# Substitutions in a minibinder against precorrin-2 dehydrogenase

The starting design is a helical minibinder of 80 residues, modelled against precorrin-2 dehydrogenase from Chlorobiales.

Target sequence: MVFLPVNIRIDGRKLLFVGGGSIAMHKIQTVERFTGDITVLAPEIDPRLEDKGFTLVWKAYEPSDLEDVVLVYAATGNDELNRRIRDDARARGILVNVVDSRELSDFISPAVLKQDDMTIAVSSDGRNARKSVEWRNRLQDLLDRGEL

Starting binder sequence: KSYEELSAEEKRELGKKRLKELFAEYKEELKEVGATSKDSKEENANPAFKKAYDKYFEVMGGAEDYVGFKFYLKEWLEEN

A model of the two together, with the target as the first chain:
Amino acid sequence: MVFLPVNIRIDGRKLLFVGGGSIAMHKIQTVERFTGDITVLAPEIDPRLEDKGFTLVWKAYEPSDLEDVVLVYAATGNDELNRRIRDDARARGILVNVVDSRELSDFISPAVLKQDDMTIAVSSDGRNARKSVEWRNRLQDLLDRGEL
Amino acid sequence: KSYEELSAEEKRELGKKRLKELFAEYKEELKEVGATSKDSKEENANPAFKKAYDKYFEVMGGAEDYVGFKFYLKEWLEEN
């Protein structure tokens, strides 16, 4: 599998997380550094997500929930449901991240370092998420010491 | 040297050590969860697995974290 590094314009666009548990919450913690325009949709949503200014929708997923979505995160923890979300998204030309499967995903999360207007993204095409984070952390250490 | 006196790198290394201690403490339970769970919802319902994943995210998170965690745990179990 091969992934192309790109910047996707998300301002004024809907990002949808299907799932409201710890898996979804961890992925949201990465994304919320870029935008607060986050919709979380699940029958049950972790209370820690309620005070962040996100749009919360307490319901079971339906294909119509993909309306106007630019990126969807299938983060339900249920493999069958996540595959259904992926298939529905692809039929609509929406990019999907299946949070527990690189193989099912159209896009993946790099390790991200943000400072001022600069972003550094480190990726192994998802082959080694741990190493990507280690490189990001080493770069962060250099930046903190004024060595970048 | 107190925790507050540690560098960011030293704190991360201590966190990795604590994570491996959690793996060792719950080794048999973590092996059983991987062998018997049908999906990640069932995996995260297990308290030991959830605690290990949350600690992994704290120490080494920021990318494809769930996939990265499962790979990291699998490698550790194979070596120990």

Binder helix 1 lies along the target helix that runs through R130, E134 and D141. Helix 2 meets the target loops around G77 and D100, while helix 3 faces target H26 and Q29. The following loop reaches target K27 and the stretch from I108 to A111, and helix 4 rests against target I23, D100 and R130.

All structures and binding outcomes here are computed, not measured. Each variant is made from, and compared with, the best design so far, called the reference.

## 1. R12->F

Binder R12, in helix 1, lies against target N137 and forms a salt bridge with target D141. With phenylalanine here, the design is predicted to bind worse, so the start remains the reference.

The variant cannot be placed reliably on the target. Losing the charge pair is a plausible cost, but there are no dependable contacts to check this against.

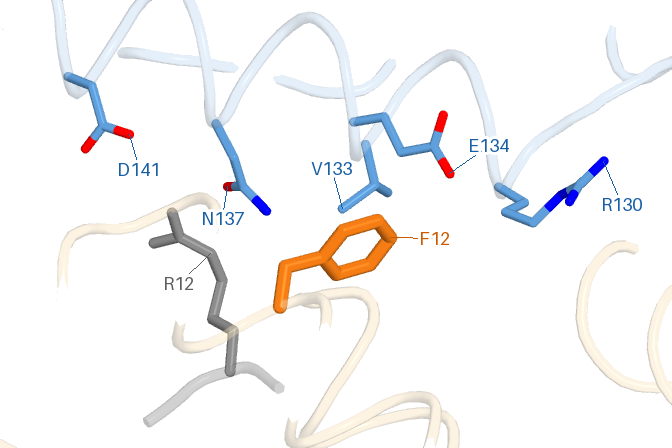
R12->F near target R130, V133, E134, N137 and D141, with the old side chain gray, the new one orange and target residues blue. Throughout, dashed lines are the polar contacts of just the one model drawn; the description keeps to bonds found in a majority of the models.

## 2. N44->L

In helix 2, binder N44 rests against target I23. Leucine brings a large predicted gain, and this variant becomes the reference.

L44 touches the same isoleucine, while binder S40 loses a hydrogen bond to the backbone of target G77. Leucine is close to asparagine in size but has no polar amide, so it probably makes a better partner for this hydrophobic side chain.

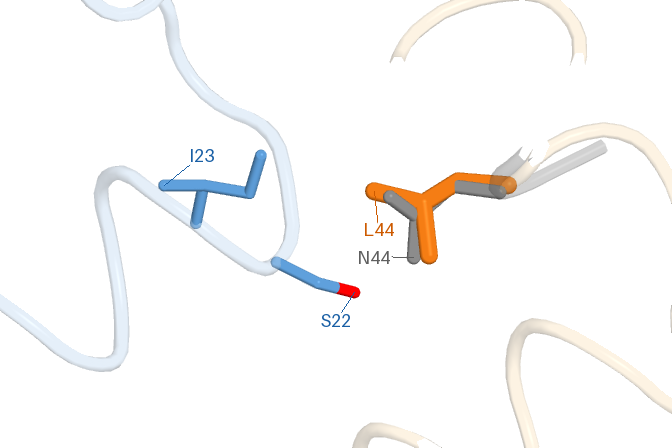
N44->L beside target S22 and I23.

## 3. F57->N

The ring of binder F57, in helix 3, lies over target H26 and Q29. The asparagine variant is expected to be a much weaker binder, and F57 stays.

No trustworthy binding arrangement emerges. A short, polar side chain presumably cannot cover the surface that the ring buries.

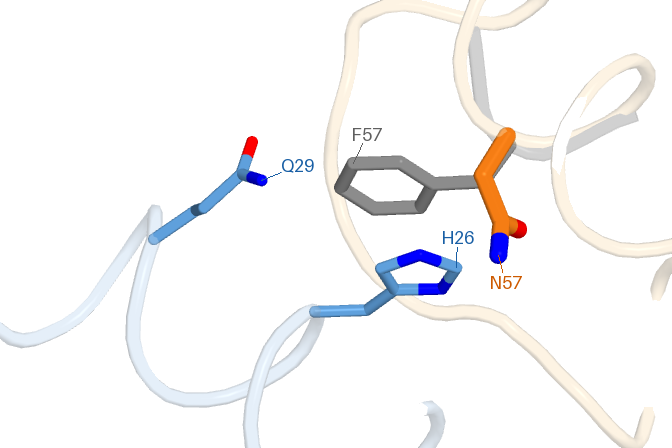
F57->N with target H26 and Q29, the variant laid onto the reference's pose.

## 4. K16->E

Binder K16, in helix 1, forms a salt bridge with target E134. Reversing its charge is computed to be favorable, and E16 joins L44 in the reference.

The glutamate pairs with target R130 instead. This target helix offers both charges a turn apart, and the arginine appears to be the better partner from this position. An existing salt bridge is not necessarily the best one available.

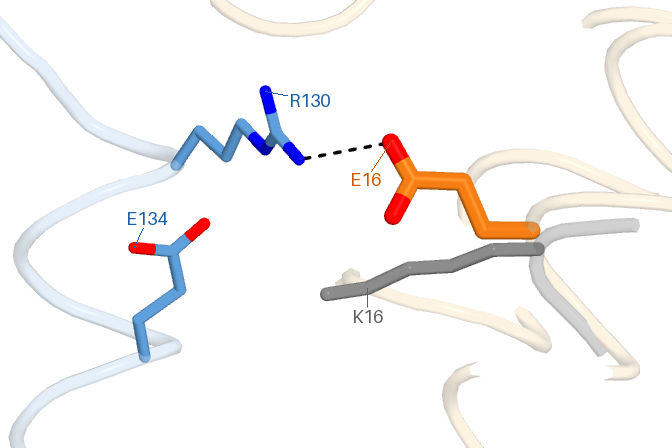
K16->E with target R130 and E134.

## 5. E64->D

Binder E64, in the loop before helix 4, forms a salt bridge with target K27, contacts I108 and S109, and hydrogen-bonds to the S109 backbone. Aspartate leaves predicted binding essentially unchanged, and the reference keeps E64.

D64, one carbon shorter, retains only the salt bridge. This suggests that the contacts made possible by glutamate's longer reach add little here.

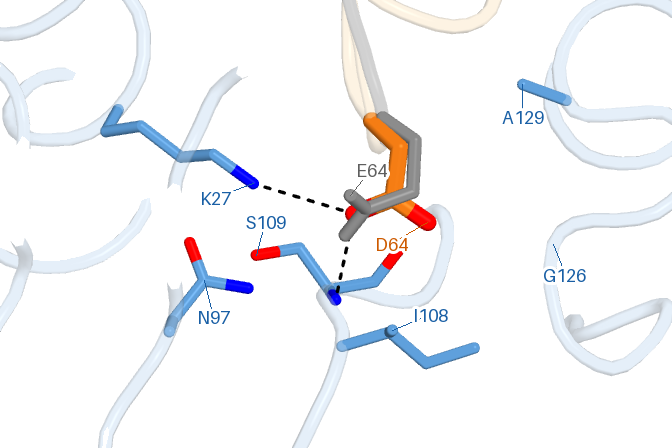
E64->D among target K27, I108, S109 and their neighbors.

## 6. Y53->R

From helix 3, binder Y53 touches target S22, I23 and H26, and hydrogen-bonds to the histidine. Arginine gives a large predicted loss and is not kept.

The variant's position on the target is uncertain. A flexible, charged chain is probably a poor replacement for a ring that supplies both a broad surface and a well-placed hydroxyl.

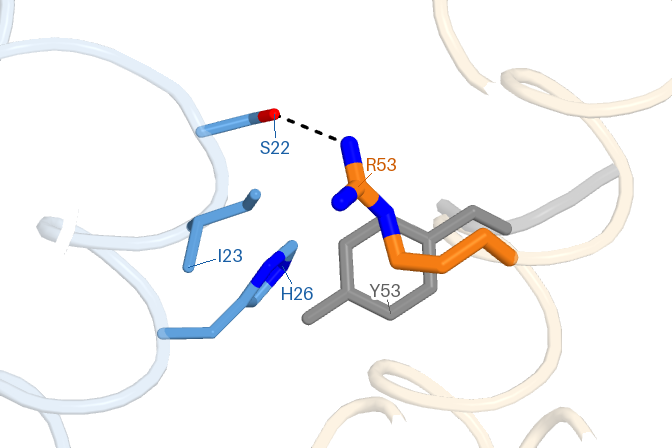
Y53->R facing target S22, I23 and H26.

## 7. D39->Y

Binder D39, in the loop before helix 2, contacts target G77 and D79 and hydrogen-bonds to the D79 backbone, bringing two negative charges close. The tyrosine variant is predicted to bind much worse, so D39 remains.

The modelled complex is too uncertain to interpret. Aspartate's compact shape and hydrogen bonding may be worth more than relief from charge repulsion, or tyrosine may simply be too bulky.

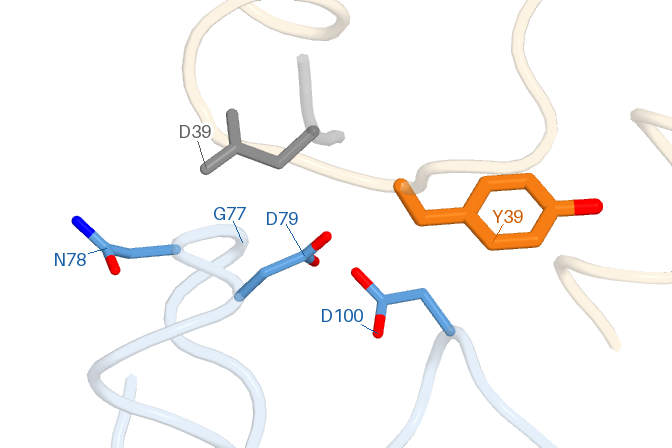
D39->Y near target G77, N78, D79 and D100, the variant laid onto the reference's pose.

## 8. D65->H

Binder D65, in helix 4, only grazes target H26. Histidine is computed to be strongly unfavorable, and the reference is unchanged.

The variant has no reliable placement, and the faint original contact does not explain the loss. Aspartate often stabilizes the beginning of a helix, so its role could be structural.

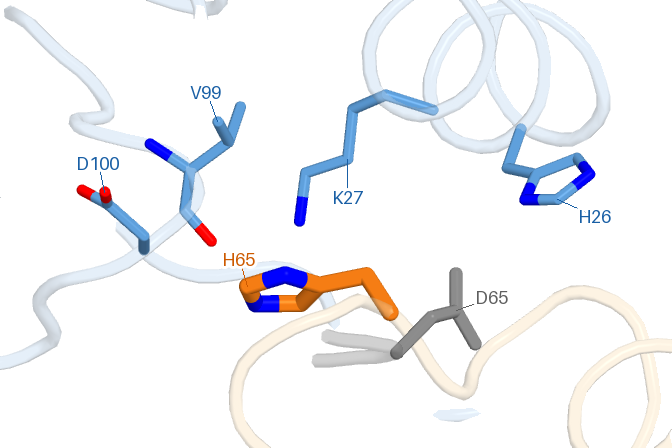
D65->H with target H26, K27, V99 and D100.

## 9. Y56->Q

Binder Y56, in helix 3, makes marginal contact with target R130. A large predicted loss follows its replacement by glutamine, so Y56 is retained.

Q56 has no consistent partner on the target. The direct contacts explain little, though the ring may help hold the binder's own helices in position.

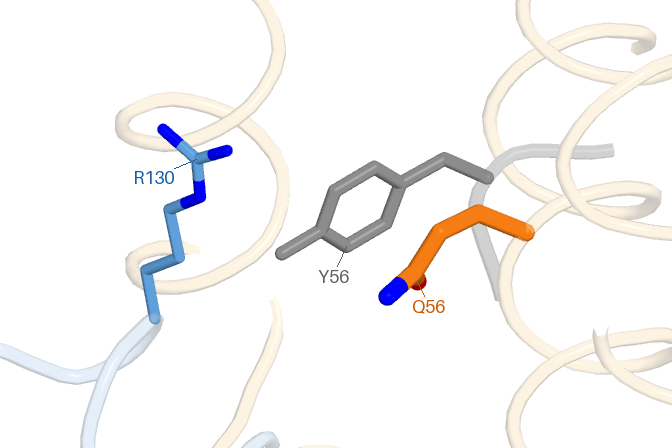
Y56->Q near target R130.

## 10. R12->F

In the reference carrying N44->L/K16->E, binder R12 still touches target N137 and pairs with D141. Phenylalanine is now predicted to bind better and is carried forward.

F12 lies against target R130 and V133. Binder A8 gains contacts with target N137 and Q140 and a backbone hydrogen bond to D141, while binder E64 loses its K27 salt bridge and its hydrogen bond to the S109 backbone.

The same substitution is a predicted loss in variant 1, so its value depends on the rest of the binder. Perhaps E16 holds target R130 where the ring can lean on it, but the contributions of E16 and L44 are not separated.

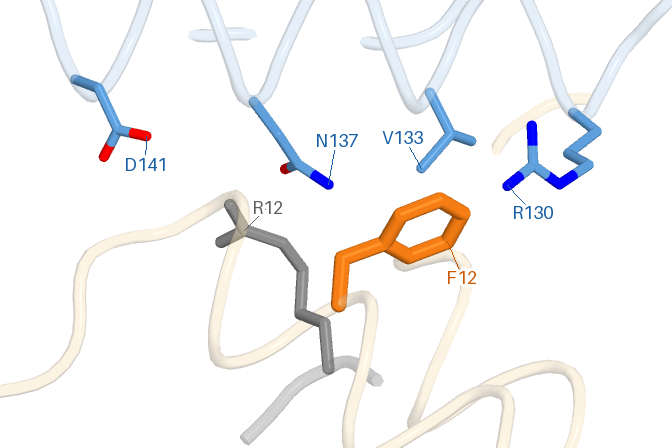
R12->F with target R130, V133, N137 and D141.

## 11. D54->Y

Binder D54, in helix 3, hydrogen-bonds to target H26. With tyrosine, the design is expected to be a far weaker binder, and D54 stays.

Y54 touches target I23 and makes no bond to H26. Binder M60 and D65 gain contacts with target R130 and N97, respectively, but binder D39 leaves target G77 and binder S40 loses its hydrogen bond to D100. The larger residue seems both to remove a useful bond and to disturb the neighboring patch.

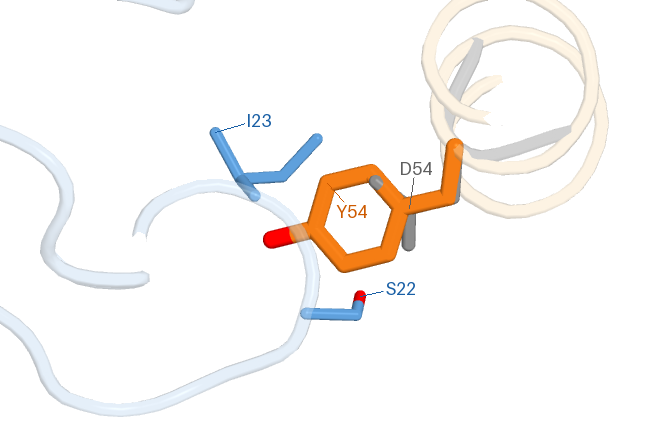
D54->Y beside target S22 and I23, the old binder laid onto the new pose.

## 12. F12->L

Binder F12 sits against target R130 and V133. Leucine is computed to be about neutral, so the reference keeps F12.

L12 contacts target R130 and E134. Other contacts shift both ways: binder A63 gains a backbone hydrogen bond to target K27, for example, while binder E9 loses one to D141. In this background, a sizeable hydrophobic side chain seems sufficient, aromatic or not.

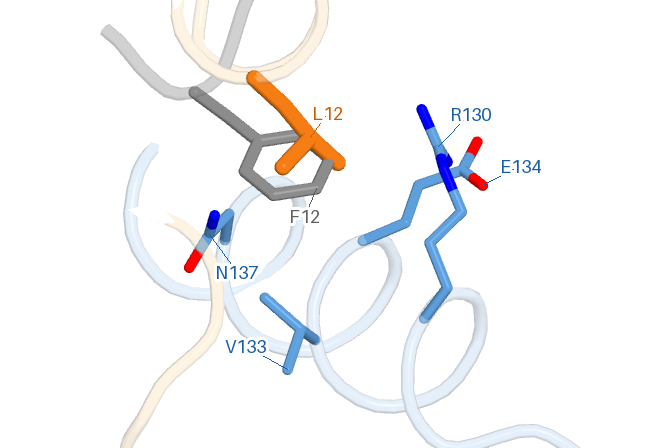
F12->L among target R130, V133, E134 and N137.

## 13. Y53->M

Binder Y53 still spans target S22, I23 and H26, with its hydrogen bond to H26. Methionine produces a large predicted loss and is set aside.

M53 reaches only I23, and the binder's D39 contact with target G77 and S40 hydrogen bond to target D100 disappear. Since neither arginine nor methionine stands in for tyrosine, the site probably depends on the ring's shape, its hydroxyl or both.

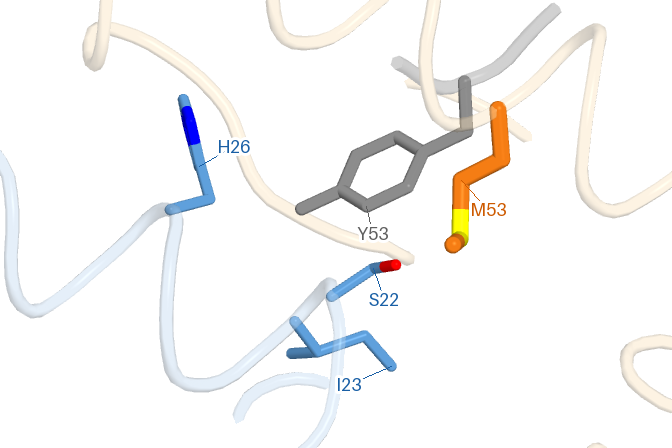
Y53->M facing target S22, I23 and H26.

## 14. G61->E

Binder G61, in the loop after helix 3, hydrogen-bonds through its backbone to target R136. The glutamate variant is predicted to bind worse, leaving G61 in place.

E61 keeps that bond and adds a salt bridge to R136. Binder M60 gains contact with target R130, and binder S40 loses its packing against D100. These contacts do not clearly explain the loss. The loop may need a backbone conformation that glycine adopts more easily.

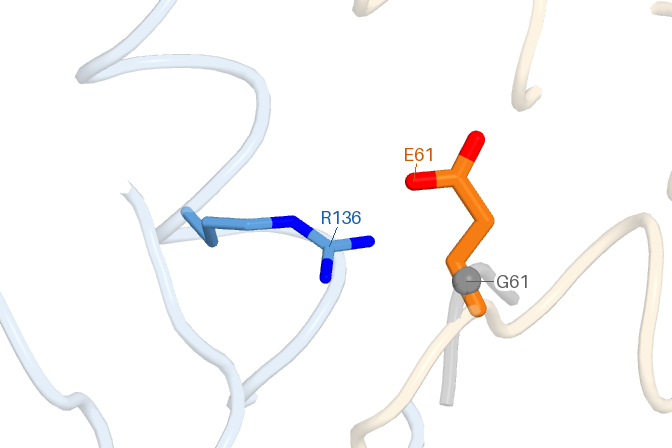
G61->E next to target R136.

## 15. E16->H

Binder E16 lies along target R130 and forms a salt bridge with it. Histidine is computed to be unfavorable, so E16 is kept.

H16 scarcely reaches the arginine. Binder Y72 also loses contact with R130, while binder M60 gains it and gives up a backbone hydrogen bond to target R136. Glutamate's predicted advantage over both lysine and histidine points to negative charge as the useful feature.

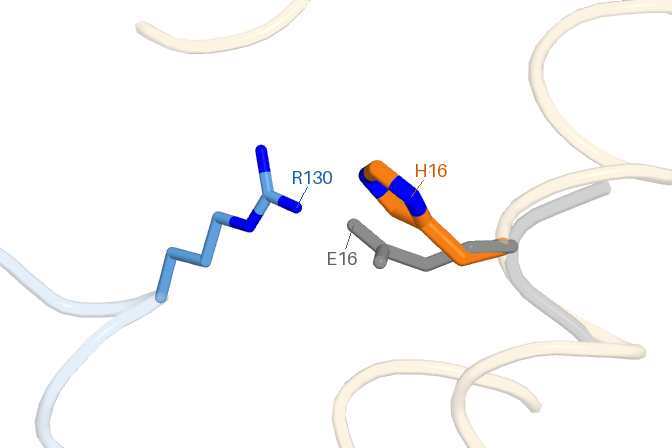
E16->H next to target R130.

## 16. E9->M

Binder E9, in helix 1, contacts target R138 and forms a salt bridge with it. Its backbone hydrogen-bonds to target D141, whose negative charge lies close to its own. Methionine yields a predicted gain and enters the reference.

M9 keeps the backbone bond and stretches across target E134, N137 and R138. Broader packing and the removal of repulsion probably outweigh the lost salt bridge.

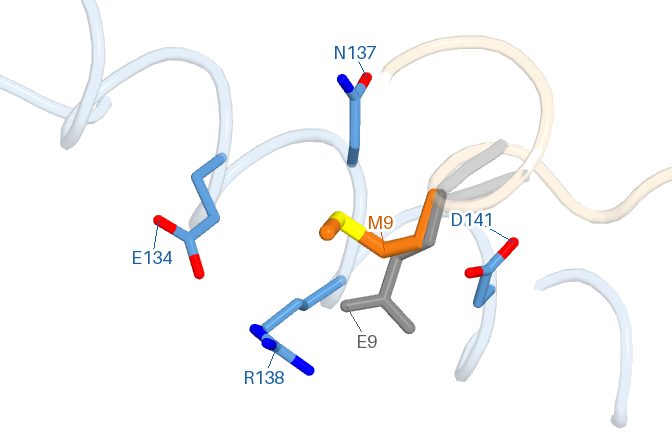
E9->M among target E134, N137, R138 and D141.

## What this target wants from a binder

The best design overall is variant 16, which carries E9->M/R12->F/K16->E/N44->L. It is expected to be a much stronger binder than the start, and its interface is modelled with confidence.

Final binder sequence: KSYEELSAMEKFELGEKRLKELFAEYKEELKEVGATSKDSKEELANPAFKKAYDKYFEVMGGAEDYVGFKFYLKEWLEEN

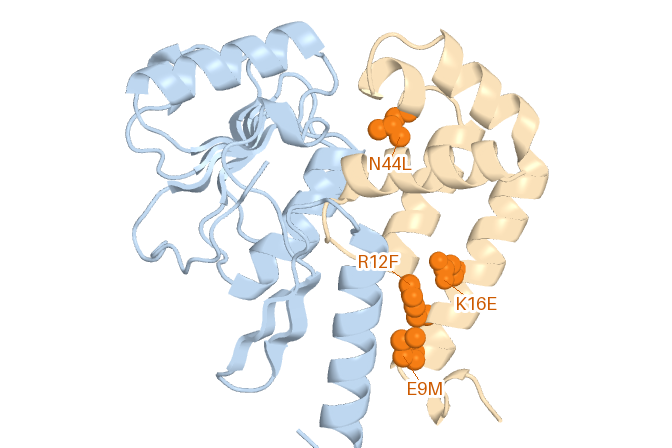
The whole final complex, with the target pale blue, the binder pale orange and the side chains that differ from the start as orange spheres.

Along the target helix from R130 to D141, the predictions favor hydrophobic packing alongside a well-placed negative charge. That means methionine at binder position 9, glutamate at 16 to pair with target R130, and phenylalanine or leucine at 12 once E16 and L44 are present.

Around target I23 and H26, they favor leucine at binder position 44, the one substitution with a large predicted gain. They also favor keeping the rings of binder Y53 and F57 and the hydrogen-bonding D54. At binder position 64, glutamate and aspartate perform similarly in the background tested.

The predictions argue against tyrosine in place of the small acids at binder positions 39 and 54, and against giving up G61 for an extra salt bridge. They also favor retaining binder Y56 and D65, since a residue with little target contact is not necessarily free to change.